Editing a minibinder against an Aculeata PDZ domain-containing protein

The starting design is an 84-residue minibinder that lays a strand, a helix and its C-terminal tail against a PDZ domain-containing protein from Aculeata. All structures and binding outcomes here come from prediction, not measurement.

Target sequence: MSKKALAPRLSRNSFLFDPVDFVFARIVRSIMTSDIKLSRSGDQPWGFRLSGGADFSFPLTVVRVTMGGLAHKAGLQAGDVVIGLNGEPLQQLTHGEAHNRLVNAGNDLELTVVRDLIHKVAK

Starting binder: SKELERAIRKAEKEARKIRREIRKEVKKRGLADRATLSTLVIPVLPVVQFNLLEDDGNTVMQRFQSAEQFVEFIDHYLSTDDRL

Modelled complex:
């Protein structure tokens, strides 16, 4: 399993290096899993947008986070792969199914996300 | 190792090819003046990062391993408004 590389504010979890850790002059990749909690009242937007899902060739991924919105303040980032909602896995759901689950989840979301941490190692 | 360096160069070359293909699709959709494309090598995986500046100042970011993935993403993104 990989070592911690860091999203500085989300490093509750260890990281998983890919099978090939490149200790070379270019890139080190780390993977971090994190739980991100969002709370709101009323119908205020969460402030993020997803793409992907089981009906796409790529997983459910955050592609946009509104600056200053609830998701932004909670630490959600573009590029995060969403794998869970309130303890339930989302990986098998189509885009529409996942979206519907999120819309219907009420005013407390706990998102489980996987984040690639890409670091350039000094030459 | 020279084998690893060769694999990285191959991945870089492939990422540049993917970027050229994605740039054509960006132009077709009128996004060229708001989008940027970057190549990345994530341990020998060729990846192109796409960034799109939206009218409200926020940025879309997604990474693609092929032009086909980009087309699937961008056509859905432009045809829906499923913000959360």
């Amino acid at each position: 399993m990989s070592k911690k590389a860091l999203a500085p504010r989300l490093s509750r979890n260890s990281f998983l290096f890919d099978p090939v850790d490149f200790v070379f002059a270019r890139i080190v990749r780390s993977i971090m899993t994190s739980d991100i909690k969002l709370s709101r009242s009323g119908d205020q937007p969460w402030g993020f947008r997803l793409s992907g899902g089981a009906d796409f060739s790529f997983p459910l991924t955050v592609v946009r986070v509104t600056m200053g919105g609830l998701a932004h303040k909670a630490g959600l980032q573009a590029g995060d792969v969403v794998i869970g909602l309130n303890g339930e896995p989302l990986q098998q759901l189509t885009h529409g199914e996942a979206h519907n689950r999120l819309v219907n989840a009420g005013n407390d979301l706990e998102l489980t996300v996987v984040r690639d941490l890409i670091h350039k190692v000094a030459k | 190792s020279k084998e690893l360096e060769r694999a990285i160069r191959k991945a870089e070359k492939e990422a540049r090819k993917i970027r050229r293909e994605i740039r054509k699709e960006v132009k077709k959709r009128g996004l060229a003046d708001r989008a940027t494309l970057s190549t990345l090598v994530i341990p020998v995986l060729p990846v192109v990062q796409f960034n799109l500046l939206e009218d409200d100042g926020n940025t879309v970011m997604q990474r693609f391993q092929s032009a086909e993935q980009f087309v699937e993403f961008i056509d859905h993104y432009l045809s829906t408004d499923d913000r959360l």

The binder's terminal Leu84 makes backbone hydrogen bonds with target Trp46 and Phe48 and nestles among Phe48, Leu50, His99 and Leu102. On the binder's third strand, Met61 pairs its backbone with target Val63, while nearby binder Glu54 and Asp56 form salt bridges with target Arg64. The binder's second helix covers target Phe56, Phe58 and Val63, then leads into a tail that engages target Arg49. Each round edits the baseline, meaning the best design so far.

Round 1 makes P43L+T80D, which the calculation strongly disfavors. In the baseline, binder loop residue Pro43 rests against target Arg29, and Thr80 in the tail hydrogen-bonds to target Arg49. The variant cannot be placed reliably, so its contacts are unknown and neither edit can be singled out.

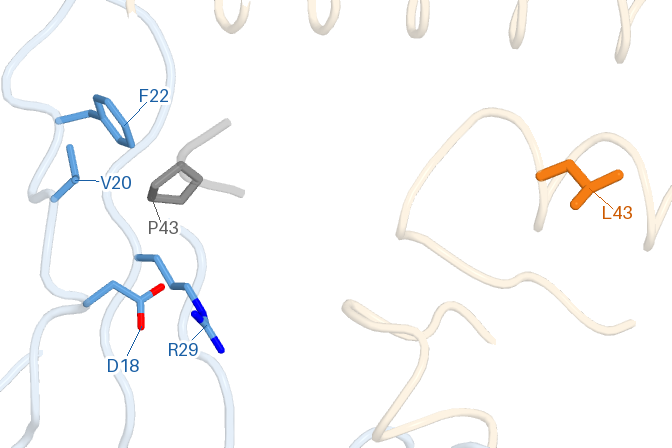
P43L laid onto the earlier pose, with the old side chain gray, the new one orange and target Asp18, Val20, Phe22 and Arg29 blue. These views use one predicted model apiece and draw its polar contacts as dashes; some don't hold up in repeat predictions, and the text doesn't count them.

Round 2 makes T39P, which is strongly favored and becomes the baseline. Neither threonine nor proline at this site in the binder's first strand keeps a steady hold on the target, and binder Ile42 loses its contact with target Arg29. The contacts do not explain the gain, though proline may restrict the backbone in a useful way.

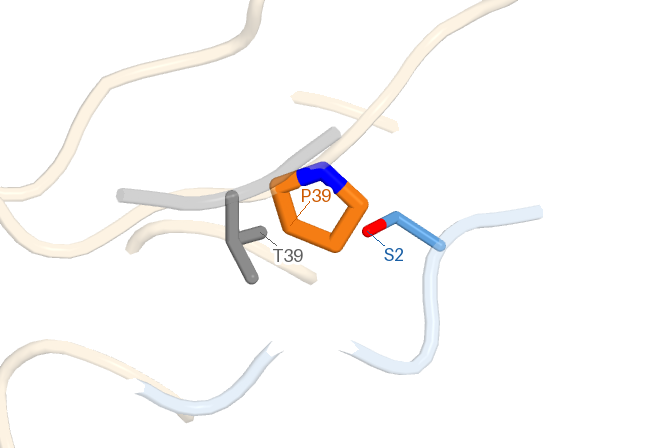
T39P on the binder, shown with target Ser2.

In round 3, P43G+N58E is favored, and both edits carry forward. Where binder Pro43 only grazes target Ile27, Gly43 forms a backbone hydrogen bond with it, plausibly helped by glycine's flexibility. On the third strand, Glu58 keeps the asparagine's contacts with target Arg64, Thr66 and Met67. The pose also shifts, bringing the binder's first helix against target Phe24 and Arg26. Either edit could be responsible.

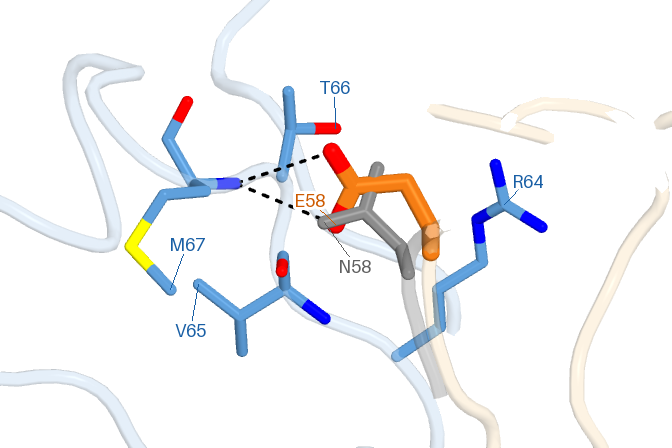
N58E with target Arg64, Val65, Thr66 and Met67, the old binder laid onto the new pose.

Round 4 tries F73Y, and the calculation disfavors it by a wide margin. On the binder's second helix, tyrosine touches target Ser51, Phe58 and Val63 just as phenylalanine does. However, binder Tyr77 loses target Val63, and binder Thr80 loses a hydrogen bond to target Arg49. The added hydroxyl may fit this largely nonpolar patch poorly and unsettle its neighbors.

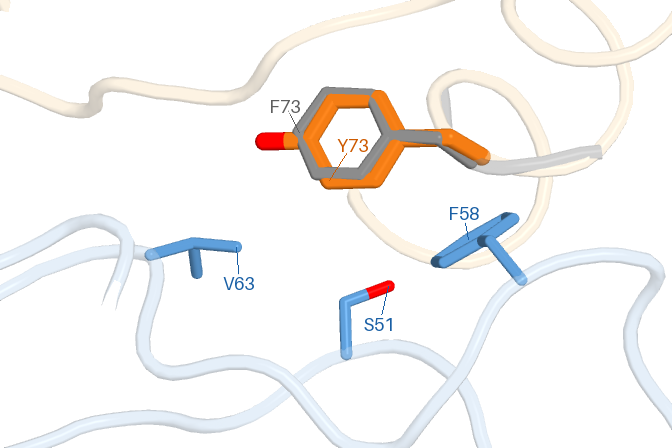
F73Y beside target Ser51, Phe58 and Val63.

G43S+F73H, in round 5, is strongly disfavored. It changes both the binder glycine bonded to target Ile27 and the ring lying on target Phe58 and Val63. Histidine is more polar than phenylalanine and serine less flexible than glycine, but without a dependable model of the complex, either explanation is conjecture.

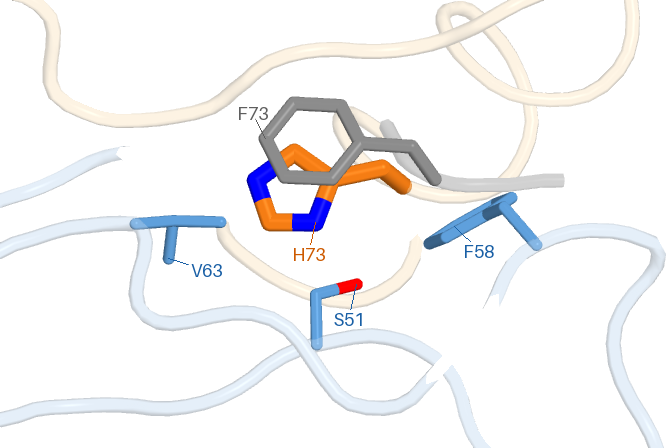
F73H laid onto the earlier pose, with target Ser51, Phe58 and Val63.

Round 6 pairs D56L+F73L and is heavily disfavored. Leucine cannot reproduce the salt bridge from binder Asp56 to target Arg64, and at position 73 it replaces a flat ring with a branched chain. No trustworthy arrangement emerges to show which change matters more.

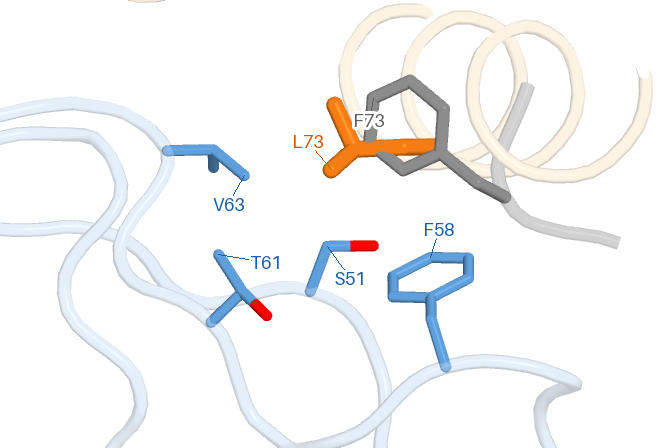
F73L near target Ser51, Phe58, Thr61 and Val63.

For round 7, the edits are D55L+H76W, and the calculation strongly disfavors them. Binder loop residue Asp55 has no consistent target partner, whereas His76 on the second helix sits against target Phe56 and His95. Tryptophan may be too bulky there, although the variant's placement is uncertain and the loop edit could contribute.

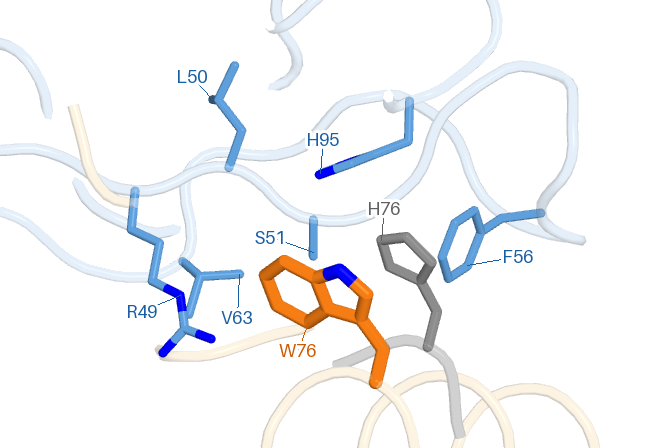
H76W among target Arg49, Ser51, Phe56 and His95.

Round 8 makes Y77S alone, which is strongly disfavored. Binder Tyr77, on the second helix, lies against target Arg49 and Val63 and hydrogen-bonds to Arg49 through its backbone. Serine could in principle keep that bond, so the lack of a reliable pose suggests that the large aromatic side chain matters.

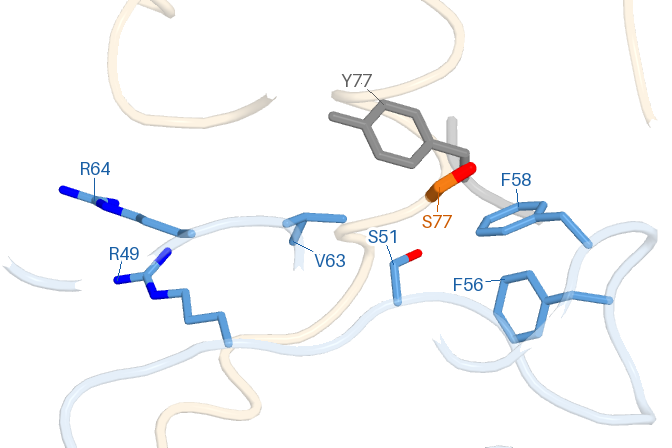
Y77S with target Arg49, Phe56, Phe58 and Val63.

In round 9, I8Q+F73T is disfavored by a large margin. Ile8 on the binder's first helix contacts target Arg26, while Gln8 merely brushes target Ile27 and Lys120. Binder Thr73 keeps target Phe58 but gives up Ser51 and Val63. The binder moves, and its Glu12, Arg16 and Pro39 all leave target Phe24, so the cost may be spread over both regions.

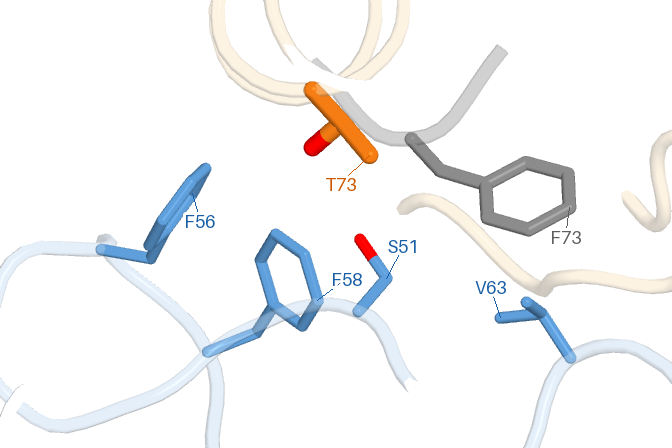
F73T near target Ser51, Phe56, Phe58 and Val63.

Round 10 brings Q62M+F73V, which the calculation favors, making it the new baseline. On the binder's third strand, Met62 keeps the glutamine's contact with target Val63 but not Thr61. Binder Val73, like threonine before it, touches only target Phe58. The pose shifts, and binder Phe64 now reaches Phe58 too. A rearranged hydrophobic cluster is a plausible reason, though neither edit is isolated. In this setting, position 73 does not need a ring.

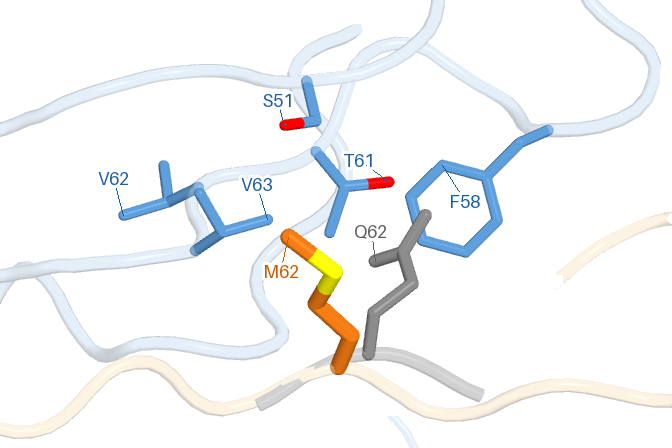
Q62M beside target Phe58, Thr61, Val62 and Val63.

D82E, in round 11, is neither favored nor disfavored, so the baseline stands. Both acids in the binder's tail hydrogen-bond to target His95 and touch His99. Glu82 loses the salt bridge to target Arg49, but binder Asp81 picks it up, which probably compensates.

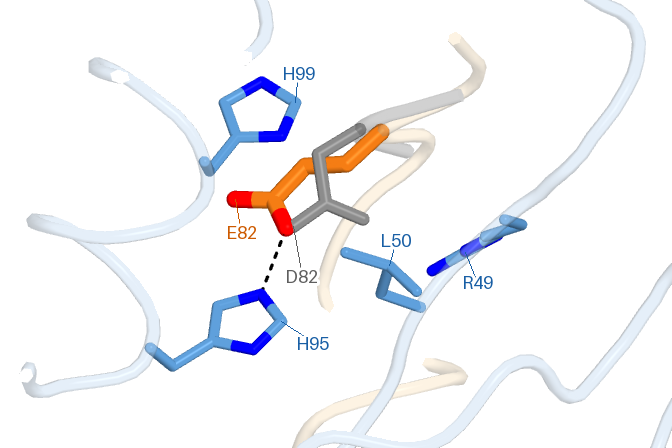
D82E with target Arg49, Leu50, His95 and His99.

Round 12 tries F64L, which comes out about level and is not kept. Leucine on the binder's third strand meets target Phe58 as phenylalanine does, and binder Gln69 gains a contact with target Ser57. A nonaromatic hydrophobic side chain seems sufficient here.

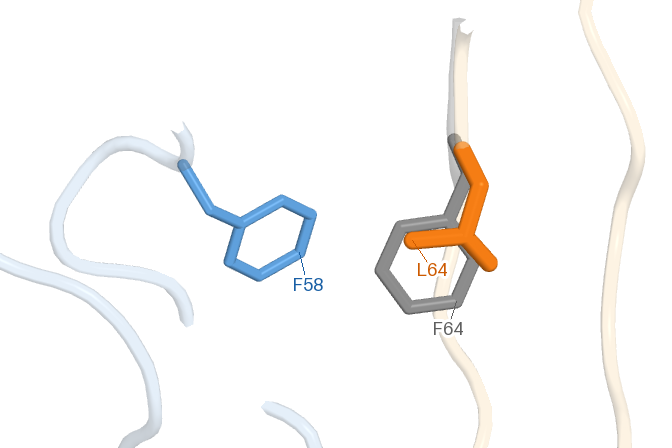
F64L next to target Phe58.

Round 13 makes E72F, and the calculation strongly disfavors it. Glu72 on the binder's second helix leans on target Phe56 and hydrogen-bonds to both the backbone and side chain of Ser57. The variant has no dependable pose, but a phenylalanine side chain cannot make those bonds, which likely outweighs any benefit from the aromatic neighbors.

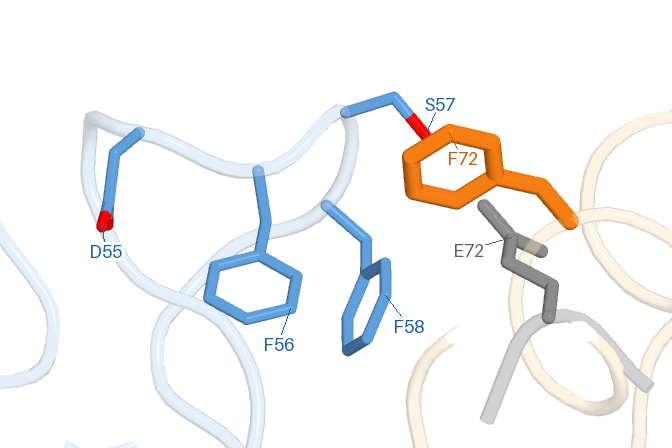
E72F beside target Asp55, Phe56, Ser57 and Phe58.

In round 14, M62F+R83E leaves the calculation essentially unchanged, and neither edit is retained. Binder Phe62 keeps target Val63 and adds Phe58. In the tail, Arg83 sits near the likewise positive target Arg49 and Arg64, whereas Glu83 forms a salt bridge with Arg64 and a hydrogen bond with Thr66. Binder Asp81 also pairs with target Arg49. These contacts look attractive and do not explain the flat result.

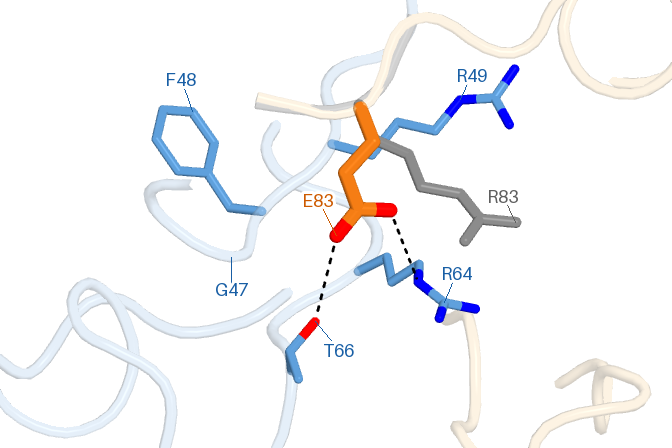
R83E with target Arg49, Arg64 and Thr66, the old binder laid onto the new pose.

D56T+V73L, in round 15, is heavily disfavored. Binder Thr56 loses the aspartate's salt bridge to target Arg64. Binder Glu58 takes up that arginine and bonds to target Thr66, but releases the backbone of Met67. Meanwhile, Leu73 reaches target Phe56 as well as Phe58, and binder Phe64 loses Phe58. The missing charge, crowding by leucine, or both could account for the drop.

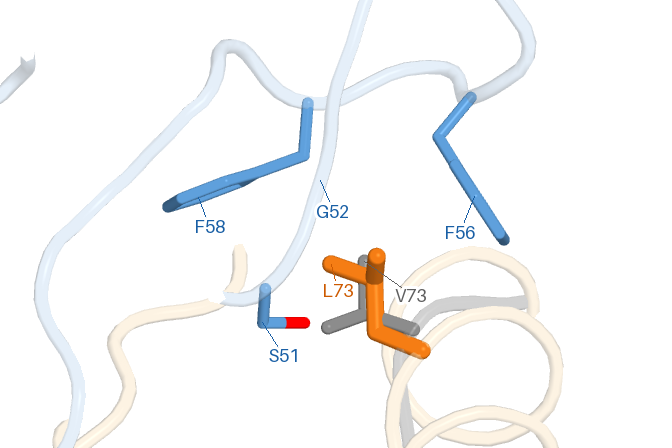
V73L near target Ser51, Gly52, Phe56 and Phe58.

Round 16 combines G43A+F64K, which is strongly disfavored. In this baseline, binder Gly43 only skims target Val28, while Phe64 lies against target Phe58. Lysine would bring charge to a nonpolar contact and alanine could constrain the loop, but the variant's position is too uncertain to tell.

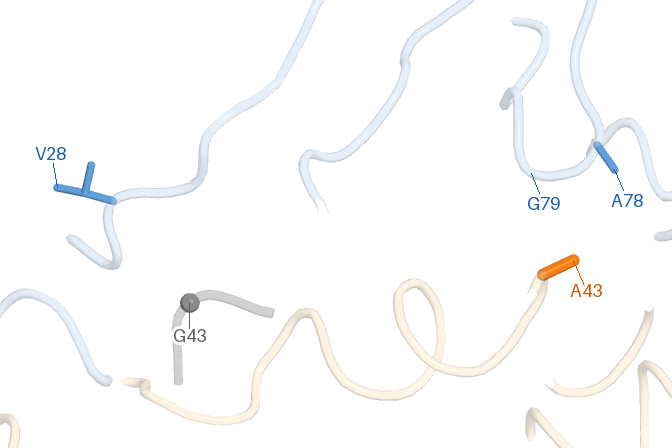
G43A laid onto the earlier pose, with target Val28, Ala78 and Gly79.

Round 17 makes D56S+E72K, and the calculation disfavors it sharply. Binder Ser56 lets go of target Arg64. Lys72 still touches target Phe56 but trades the Ser57 hydrogen bonds for one to the backbone of target Asp55. The pose moves, with binder Glu54 settling against target Arg64 and binder Glu58 again exchanging its Met67 bond for bonds to Arg64 and Thr66. These new contacts apparently cannot make up for those lost.

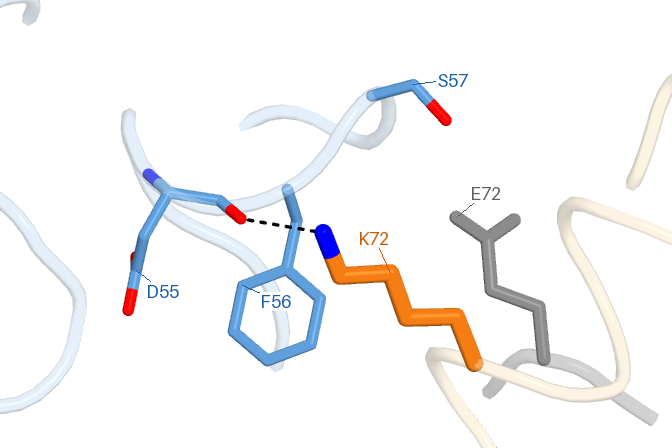
E72K beside target Asp55, Phe56 and Ser57.

The best design overall is the round 10 baseline, carrying T39P+P43G+N58E+Q62M+F73V. The calculation strongly favors it over the start, and its interface is predicted with confidence.

Final binder: SKELERAIRKAEKEARKIRREIRKEVKKRGLADRATLSPLVIGVLPVVQFNLLEDDGETVMMRFQSAEQFVEVIDHYLSTDDRL

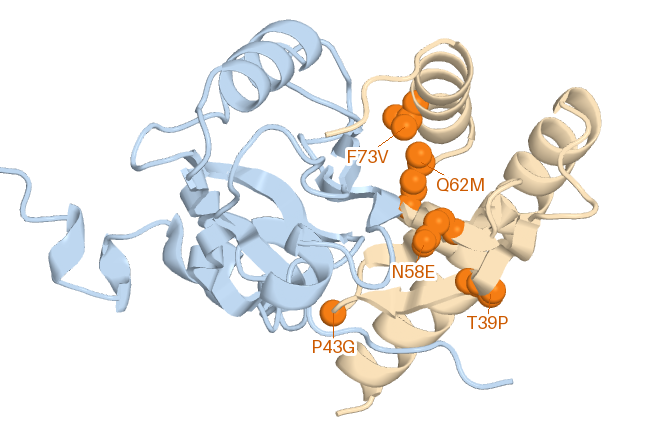
The whole final complex, with the target pale blue, the binder pale orange and side chains that differ from the start as orange spheres.

The predictions favor a binder that covers target Phe58 and Val63 with well-fitted nonpolar side chains. That means methionine or phenylalanine at binder position 62, phenylalanine or leucine at 64, and tyrosine rather than serine at 77. Valine at 73 is favored together with Met62. Tyrosine there is disfavored on its own, while histidine, threonine and leucine appear only in disfavored pairs. Pro39 is favored without an evident contact, and Gly43 together with Glu58. The Leu84 anchor and Met61 strand pairing persist from start to finish, though neither is tested by an edit.

Around that core, the predictions favor polar partners: binder Glu72 for target Ser57, a tail acid for target Arg49, and probably Asp56 for target Arg64, since every variant replacing it is disfavored, always alongside another edit. They argue against giving up the Glu72 hydrogen bonds and, less certainly, against enlarging binder His76 or Gly43 or putting a positive charge at binder position 64.